The binder covers a largely helical surface of a bacterial TIGR03643 family protein. A helix bearing glutamates leads into a polar loop, and beside it lies a patch of leucine, isoleucine and tryptophan side chains bordered by positive charges.

Target sequence: MKHPVLDPASVGEIIEMALSDHDSFAAIKNLHGLGPDAVKTLMRQNLKTGSYRAWRRRVRAFSDRREVYK

Starting antibody Fv: VH: QVQLVQSGAEVKKPGSSVKVSCKASGYNFNDYRISWVRQAPGQGLEWIGGIIPEYDYINYNAKFQGRVTITVDKSTTTAYMELSSLRSEDTAVYFCARRILRGREYSFDVWGQGTTVTVSS VL: DIQMTQSPSSLSASVGDRVTITCKASQSYSNGVAWYQQKPGKAPKFLIYATSGRASGVPDRFSGSGSGTDFTLTISSLQPEDFATYFCQQYRYSNITFGQGTKLEIK

Co-folded model of the target and the binder:
């Protein structure tokens, strides 16, 4: 793994940003240094499967309406 | 209009539990977080935790971990906070509040009217 | 966790005065702060977001500023309705903390 070692507080903040409708993957990378694939892996590890899939569906729906999103 | 309306005041004995409700209206319930904040008499504000209804994602203040349960009922657009093993220091006004999630803006823009919980023998 | 320390704990001022309340974070960070006004027996009222943005309906005599560890709320010309307790609030590392409050009394 090439992502930084993250403490629990940073993990929680990344999850909160990822679940936000208004934070992009670029914003997460700028603040925490994780790219989209690392964020998706983190989300899969920390959400129930149904919640992870709902998140992915919602992110796709928002990207269809916005030029740059998650 | 956006509103959060809370359940009424409670008087409880030490060791018991309390469950406070927060009915949301005037907005899409699944698009915002509901958080719980309390204020002891003459004291400041203390965040308890919050929930994102769309994902059933819950985050608790570590101080309350193990004693607090936050839930939602999406069909009634109502959030609940249950605090167990009550002590006298849990006497406070309990607020629900809606949280703004726009970039780096983590502010509470709409607040419920508060629910007074008194814990006494 | 980032602790937020407000000063002063209380102050008295006259109508028309310029009042400044400060909030100091225990460590430097780049997130903005929010400010709230609370009158006795009422829920907090949202005033300031992202350090300096005024919430809808907030009079322009309220302003916020700051960066790093030091943040301020300024009331440029105090009005009788500004009697209240003011709280700053931060969010970082999945935790929300409030300053302990500043009670503003109007002479």
């Amino acid at each position: 793994m090439k992502h930084p070692v993250l403490d629990p507080a940073s993990v929680g903040e990344i999850i909160e940003m990822a679940l936000s409708d208004h934070d992009s993957f670029a914003a997460i990378k700028n603040l925490h240094g994780l790219g989209p694939d690392a964020v998706k892996t983190l989300m899969r590890q920390n959400l129930k499967t149904g919640s992870y899939r709902a998140w992915r569906r919602r992110v796709r729906a928002f990207s269809d309406r916005r030029e740059v999103y998650k | 209009q956006v509103q959060l309306v809370q359940s009424g005041a409670e008087v409880k004995k030490p060791g018991s539990s309390v469950k406070v409700s927060c009915k949301a209206s005037g907005y899409n319930f699944n698009d915002y977080r509901i958080s719980w904040v309390r204020q002891a008499p003459g004291q400041g504000l203390e965040w308890i935790g919050g929930i994102i209804p769309e994902y059933d994602y819950i985050n608790y203040n570590a101080k309350f971990q193990g004693r607090v349960t936050i839930t939602v009922d999406k069909s009634t657009t109502t959030a609940y906070m249950e605090l167990s093993s009550l002590r006298s220091e849990d006497t406070a006004v309990y607020f629900c509040a809606r949280r703004i999630l726009r970039g780096r803006e983590y502010s509470f823009d709409v607040w419920g009217q508060g629910t007074t919980v008194t814990v006494s023998s | 966790d980032i602790q937020m320390t407000q000063s002063p704990s209380s102050l008295s001022a006259s109508v028309g005065d310029r009042v400044t309340i400060t909030c100091k974070a225990s460590q430097s960070y780049s997130n903005g702060v929010a400010w709230y006004q609370q009158k006795p027996g009422k829920a907090p009222k949202f005033l300031i977001y992202a350090t300096s943005g005024r919430a809808s309906g907030v009079p322009d005599r309220f302003s916020g500023s700051g960066s790093g560890t030091d943040f301020t709320l300024t009331i440029s010309s105090l009005q009788p309705e500004d009697f209240a307790t003011y709280f700053c609030q931060q969010y970082r590392y999945s935790n929300i903390t409030f300053g302990q409050g500043t009670k503003l009394e109007i002479k």

All structures here are computed, and each mutation's effect is inferred from a prediction of the interface, not measured. Binder residues carry H: for the heavy chain or L: for the light chain, while target residues have no prefix. Numbering is sequential along each chain.

What happens with H:I58T + L:Y93S?

Prediction: The modelled interface is essentially unchanged. In CDR-H2, neither H:Ile58 nor its threonine replacement keeps a contact with the target. In CDR-L3, L:Tyr93 rests against Ala9, which the smaller serine only grazes, suggesting that the ring contributes little in this pose. The starting design is kept.

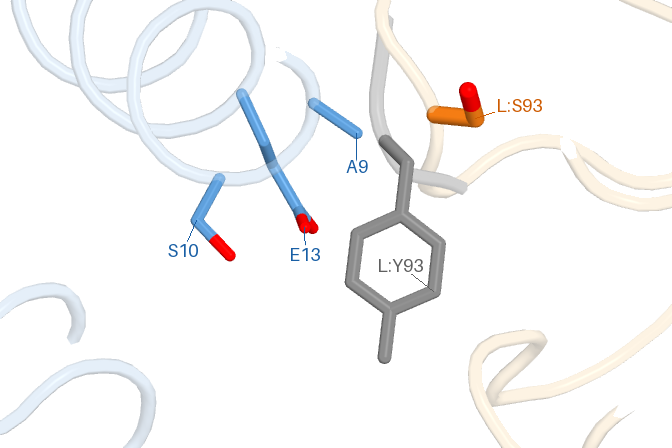
L:Y93S near target Ala9, Ser10 and Glu13, with the old side chain gray, the new one orange and target residues blue. The close-ups each come from a single predicted structure, whose polar contacts are dashed; the text goes by what most predictions agree on, which may be fewer bonds.

How does H:Y106T + L:Y93F fare?

Prediction: The pair is computed to be neutral. L:Phe93 lies against Ala9 as tyrosine does, so the hydroxyl seems dispensable. Neither H:Tyr106 in CDR-H3 nor threonine in its place steadily engages the target. The starting design stays.

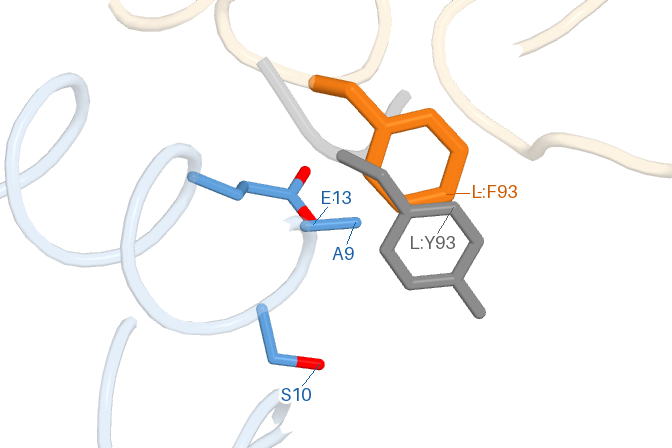
L:Y93F beside target Ala9, Ser10 and Glu13.

What does H:R33I + L:G32R do?

Prediction: The modelled interface improves, and this mutant becomes the best design so far. In CDR-H1, H:Arg33 forms a salt bridge with Glu16 and a hydrogen bond to its backbone; isoleucine simply nestles against that residue. In CDR-L1, neither L:Gly32 nor L:Arg32 makes a lasting contact.

The binder also repositions. H:Asp56 gains a salt bridge with Lys48, H:Tyr55 settles against Ser51 and H:Arg102 hydrogen-bonds to the Leu19 backbone, while H:Ile52 and H:Tyr57 leave Leu19. The benefit may come from this new fit, but cannot be assigned to either mutation alone.

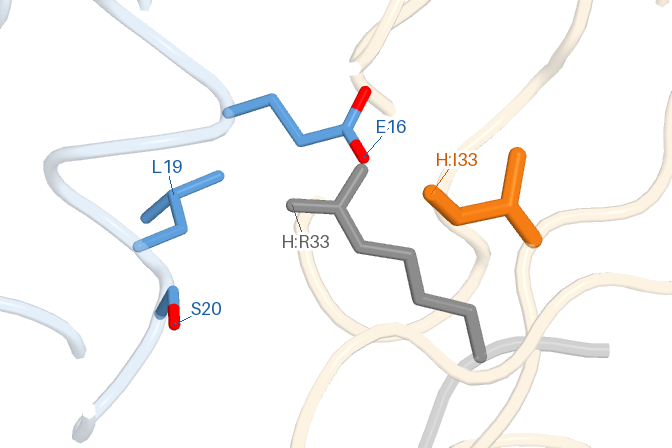
H:R33I with target Glu16, Leu19 and Ser20.

What follows from H:Y55F + L:R92H?

Prediction: The modelled interface deteriorates, and the pair is dropped. H:Tyr55 in CDR-H2 touches Leu19, Ser51 and Trp55. Phenylalanine trades Trp55 for Leu47 and loses a backbone hydrogen bond to Ser51. L:Arg92 contacts Leu31 and forms a salt bridge with Glu13, whereas the shorter, mostly neutral histidine only brushes Glu13. Either loss could be responsible.

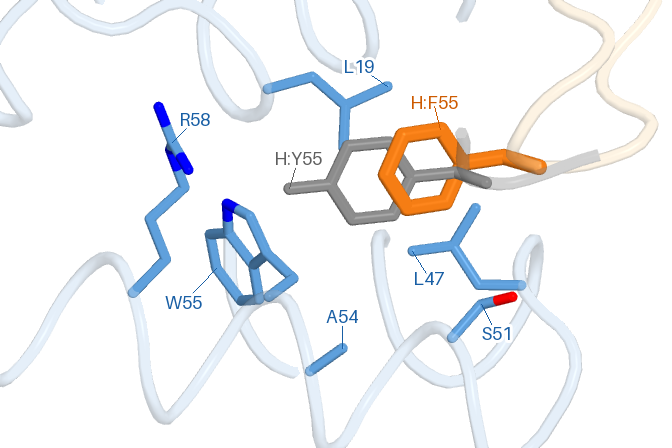
H:Y55F among target Leu19, Leu47, Ser51 and Trp55.

How does the interface respond to H:R102H + L:Y93R?

Prediction: The change is computed to be favorable, and both mutations are carried forward. H:Arg102 in CDR-H3 pairs with Asp21 but sits close to the positive Arg58. Histidine fits against Ser20, Asp21 and Arg58, hydrogen-bonding to the side chain and backbone of Asp21 and, through its own backbone, to His22. It plausibly suits this loop by offering polar contacts with less repulsion. Nearby, the H:Leu101 backbone bonds to Ser20, and H:Arg104 pairs with Asp23.

L:Tyr93, which by now lies along Glu13, Glu16 and Met17 and bonds to Asp23, gives way to an arginine that touches Glu13 and bonds to it through the binder backbone. A positive charge may suit these acidic surroundings.

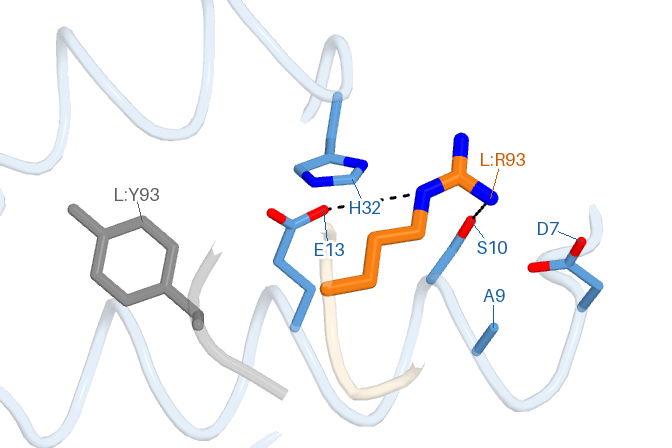
L:Y93R near target Asp7, Ala9, Ser10 and Glu13, with the old binder laid onto the new pose.

What is the effect of H:L101Y + H:H102Q?

Prediction: This CDR-H3 pair is computed to be unfavorable and is set aside. H:Leu101 lies against Leu19 and makes a backbone hydrogen bond to Ser20; the bulkier tyrosine only leans on Ser20. Glutamine still hydrogen-bonds to the target loop but lacks histidine's contacts with Arg58 and the Asp21 side chain. The H:Arg104 bridge to Asp23 also disappears. Hydrogen-bonding ability alone seems insufficient here.

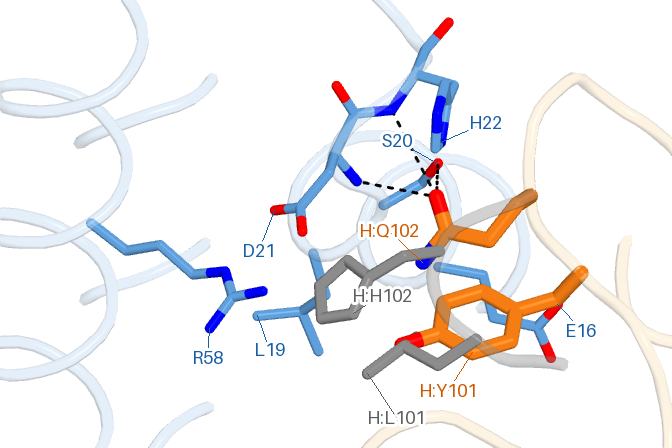
H:L101Y + H:H102Q with target Leu19, Ser20, Asp21, His22 and Arg58.

Where does H:R104K + H:Y106K lead?

Prediction: The modelled interface holds about level, so neither mutation is adopted. H:Lys104 loses arginine's salt bridge with Asp23 and scarcely reaches His22. H:Lys106, replacing a tyrosine that only skims Asp23, pairs with both Glu16 and Asp23. The charge pairing moves along CDR-H3, and the loss and gain may cancel.

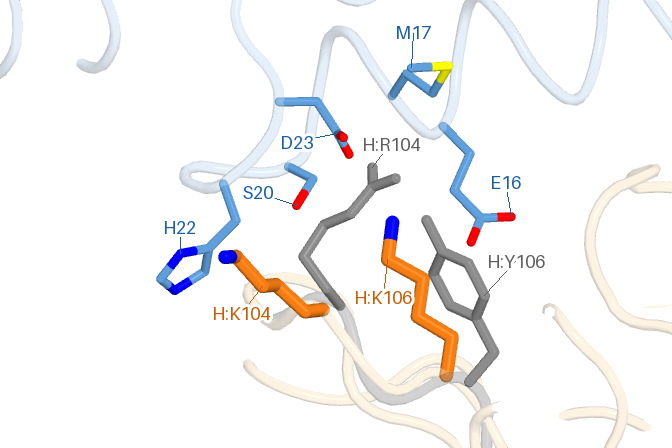
H:R104K + H:Y106K near target Glu16, His22 and Asp23.

What comes of H:H102A + L:S94T?

Prediction: The modelled interface deteriorates, leaving the best design so far in place. Alanine touches only His22 and cannot reproduce histidine's side-chain hydrogen bonds, and H:Arg104 loses Asp23. In CDR-L3, threonine keeps serine's contact with Gly12, adds Glu13 and bonds to the Ala9 backbone. These gains apparently do not offset the losses at the target loop.

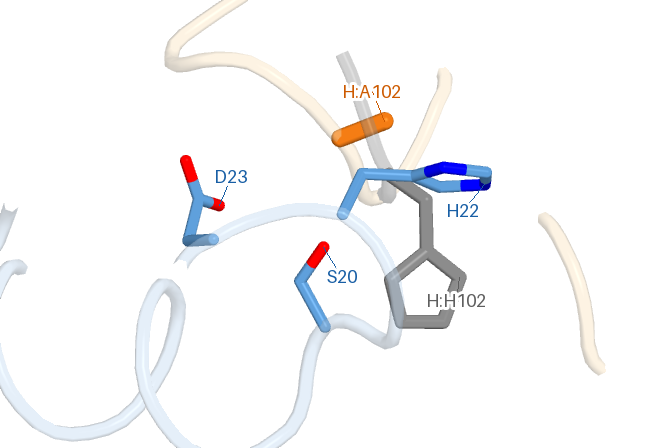
H:H102A with target Ser20, His22 and Asp23, the old binder overlaid on the new pose.

How does H:I52V + H:R104K compare?

Prediction: The modelled interface improves, making this the best design so far. In CDR-H2, H:Ile52 touches Glu16, while the smaller valine meets both Glu16 and Leu19, and H:Tyr57 regains Leu19. H:Lys104 stays against His22 without arginine's bridge to Asp23, but H:Tyr106 now hydrogen-bonds to Asp23 and the H:Gly103 backbone to His22. Slightly less bulk may let both loops seat better, though neither mutation is tested alone.

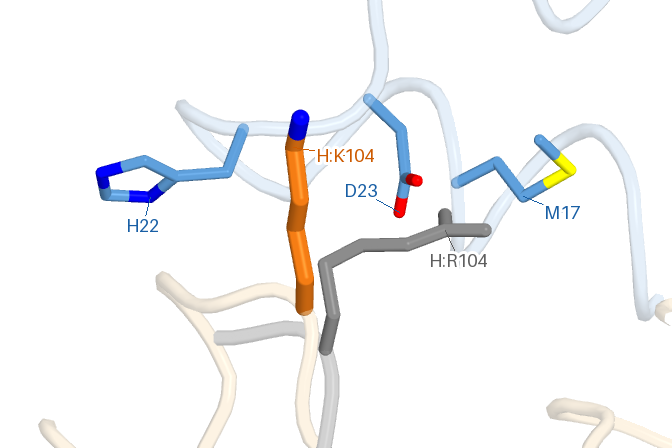
H:R104K beside target Met17, His22 and Asp23.

What happens with H:Y57L + L:Y29W?

Prediction: The modelled interface deteriorates sharply, and the mutant is discarded. H:Tyr57 covers the hydrophobic Ile15, Leu19 and Leu47. L:Tyr29 in CDR-L1 rests on Leu31 and hydrogen-bonds to Glu13 and His32. The mutant cannot be placed reliably, so its contacts are unknown. Leucine may lack the necessary reach, or tryptophan may fit poorly where a tyrosine hydroxyl is used.

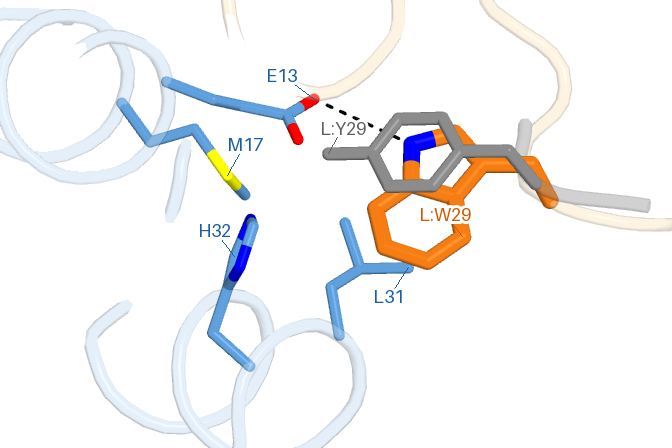
L:Y29W with target Glu13, Met17, Leu31 and His32.

What does H:H102Y + L:Y29V do?

Prediction: It is computed to be strongly unfavorable and is not kept. H:Tyr102 touches Ser20 and His22 but makes none of histidine's hydrogen bonds. L:Val29, short and nonpolar, loses tyrosine's hold on Glu13, Leu31 and His32. Polar contacts vanish at separate parts of the site, which may explain the size of the decline.

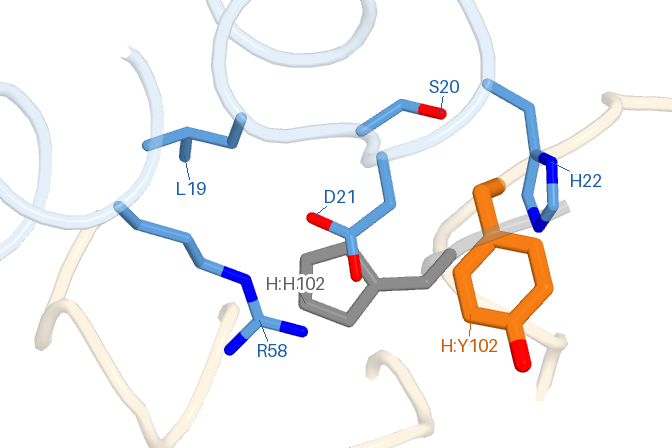
H:H102Y near target Ser20, Asp21, His22 and Arg58.

How does H:R99N + L:Y29F fare?

Prediction: A large deterioration in the modelled interface rules it out. H:Arg99 in CDR-H3 forms a salt bridge with Glu16, while the short, neutral asparagine finds no steady partner. L:Phe29 keeps Leu31 but, lacking the hydroxyl, loses the bonds to Glu13 and His32. A new bridge from L:Arg32 to Asp23 and a bond from L:Tyr91 to Glu16 appear unable to compensate.

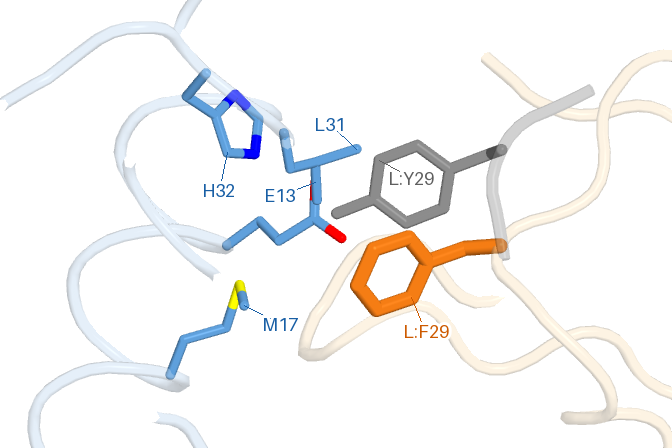
L:Y29F beside target Glu13, Met17, Leu31 and His32.

What follows from H:Y55H + L:R93K?

Prediction: The pair is computed to be highly unfavorable and is dropped. Histidine retains Leu19 and Ser51 but loses tyrosine's contacts with Ala54 and Trp55. In the best design so far, L:Arg93 forms salt bridges with Glu16 and Asp23, bonds to Ser20 and lies against Met17. Lysine instead sits by Ala9 and Ser10, suggesting that charge alone does not reproduce the interactions of arginine's broad, flat tip.

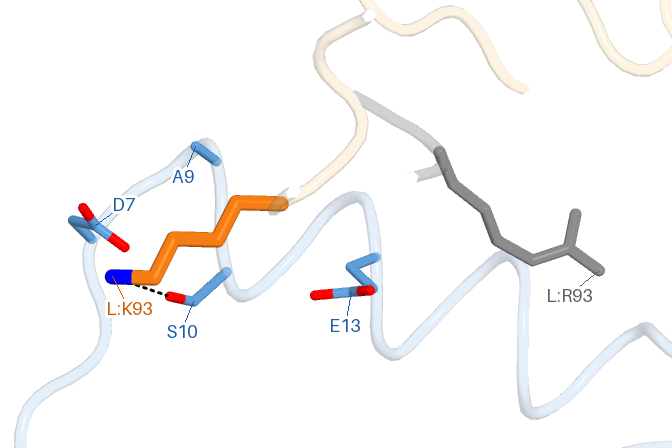
L:R93K near target Asp7, Ala9, Ser10 and Glu13, with the old binder laid onto the new pose.

What is the effect of L:Y29V + L:R93S?

Prediction: The modelled interface deteriorates greatly, so the best design so far stands. Valine again loses the contacts of L:Tyr29, and serine gives up arginine's salt bridges, merely grazing Ala9 and Glu13. H:His102 and H:Gly103 also lose their backbone bonds to His22. Serine is tolerated in the starting design, but there it replaces a lightly engaged tyrosine and L:Tyr29 is intact.

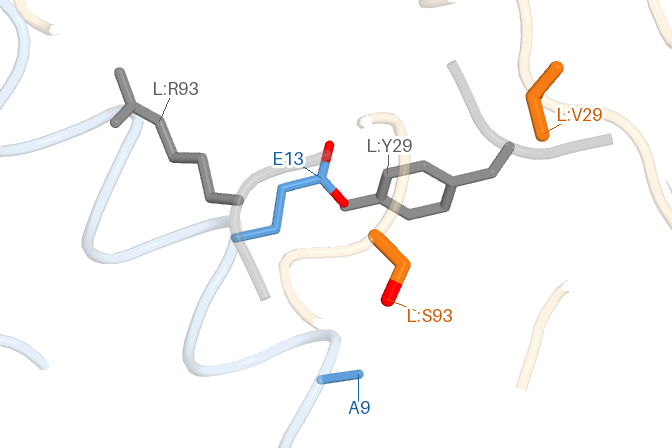
L:Y29V + L:R93S with target Ala9 and Glu13, the old binder overlaid on the new pose.

Where does H:Y55E + H:R99N lead?

Prediction: The change is computed to be very unfavorable and is rejected. It removes the ring lying against Leu19, Ser51, Ala54 and Trp55, along with the arginine paired with Glu16. No dependable pose emerges to show new contacts. Putting a charge on a mostly hydrophobic patch and losing a salt bridge are both plausible costs.

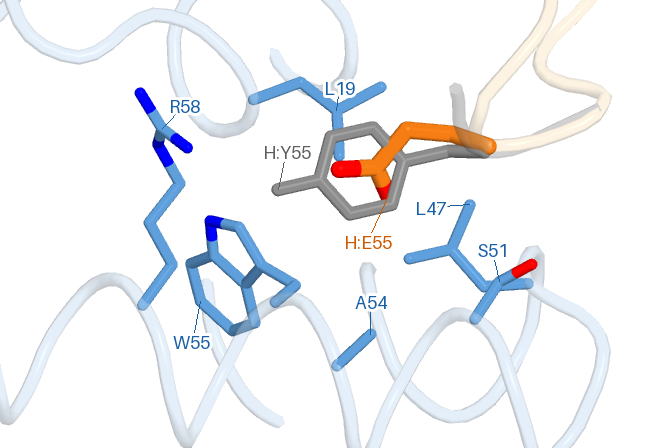
H:Y55E near target Leu19, Ser51, Ala54 and Trp55, with the mutant laid onto the earlier design's pose.

What comes of H:D56N + H:Y57A?

Prediction: The modelled interface deteriorates severely, and neither mutation is retained. Asparagine lacks the charge with which H:Asp56 pairs with Lys48, and alanine is probably too small to cover Ile15, Leu19 and Leu47 as H:Tyr57 does. This reasoning rests on the old contacts, because the mutant's placement is uncertain.

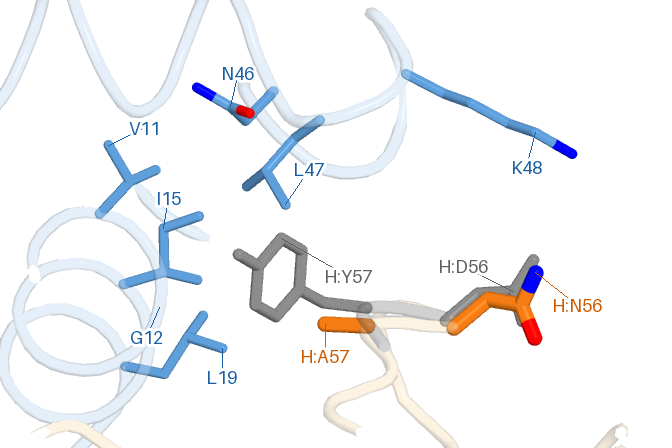
H:D56N + H:Y57A with target Ile15, Leu19, Leu47 and Lys48.

How does the interface respond to H:Y55I + H:Y57L?

Prediction: This mutant is computed to be far less favorable and is set aside. Across the patch that the tyrosines cover, H:Ile55 reaches only Leu47 and H:Leu57 only Ile15. H:Val52 loses Leu19, and H:Asp56 loses Lys48. Hydrophobic character alone seems insufficient without the breadth of the aromatic rings.

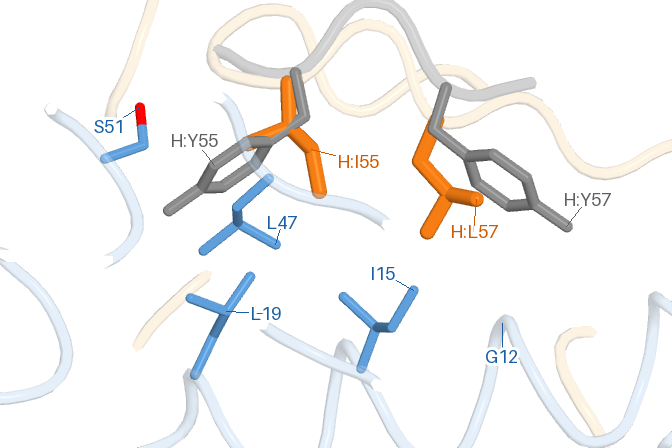
H:Y55I + H:Y57L near target Ile15, Leu19, Leu47 and Ser51, with the old binder laid onto the new pose.

How does H:Y55D + H:Y106R compare?

Prediction: The modelled interface deteriorates steeply, and the pair is not adopted. A short, charged aspartate replaces the ring against Leu19 and Trp55, and arginine replaces the tyrosine bonded to Asp23. Arginine could in principle pair with that acid, but the pose is too uncertain to tell. The result fits the other mutants lacking H:Tyr55.

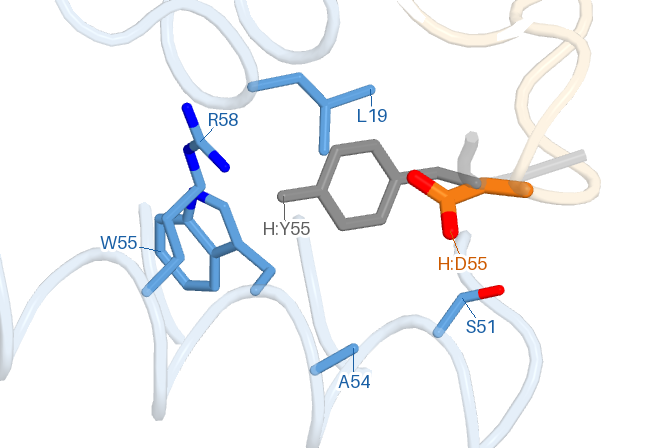
H:Y55D near target Leu19, Ser51, Ala54 and Trp55, with the mutant laid onto the earlier design's pose.

The best design overall carries H:R33I + H:I52V + H:R102H + H:R104K + L:G32R + L:Y93R. Its interface is computed to be far more favorable than the starting one, and is predicted with moderate confidence.

Final sequence: VH: QVQLVQSGAEVKKPGSSVKVSCKASGYNFNDYIISWVRQAPGQGLEWIGGIVPEYDYINYNAKFQGRVTITVDKSTTTAYMELSSLRSEDTAVYFCARRILHGKEYSFDVWGQGTTVTVSS VL: DIQMTQSPSSLSASVGDRVTITCKASQSYSNRVAWYQQKPGKAPKFLIYATSGRASGVPDRFSGSGSGTDFTLTISSLQPEDFATYFCQQYRRSNITFGQGTKLEIK

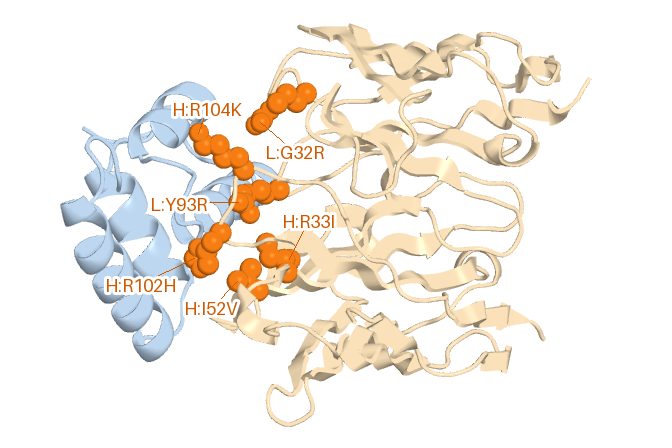
The final complex, with the target pale blue, the binder pale orange and side chains that differ from the start as orange spheres.

Because the mutations come in pairs, preferences at single positions remain inferences. On the hydrophobic patch formed by Ile15, Leu19, Leu47 and Trp55, the predictions favor the broad rings of H:Tyr55 and H:Tyr57. Beside them, acidic H:Glu54 and H:Asp56 meet Arg58 and Lys48, while compact H:Ile33 and H:Val52 fit against Glu16.

Along the acidic helix, they favor long positive side chains: H:Arg99 for Glu16, L:Arg92 for Glu13, and L:Arg93 spanning Glu16 and Asp23. L:Tyr29 supplies a ring for Leu31 and a hydroxyl for Glu13 and His32. At the loop from Ser20 to His22, they favor the small polar ring of H:His102, supported by backbone hydrogen bonds from H:Leu101 and H:Gly103.

The predictions argue against replacing the CDR-H2 tyrosines with small, aliphatic or acidic residues, removing the arginines that face the glutamates, or disturbing the hydrogen bonds around H:His102. Even tyrosine to phenylalanine or arginine to lysine deserves caution at these closely engaged positions.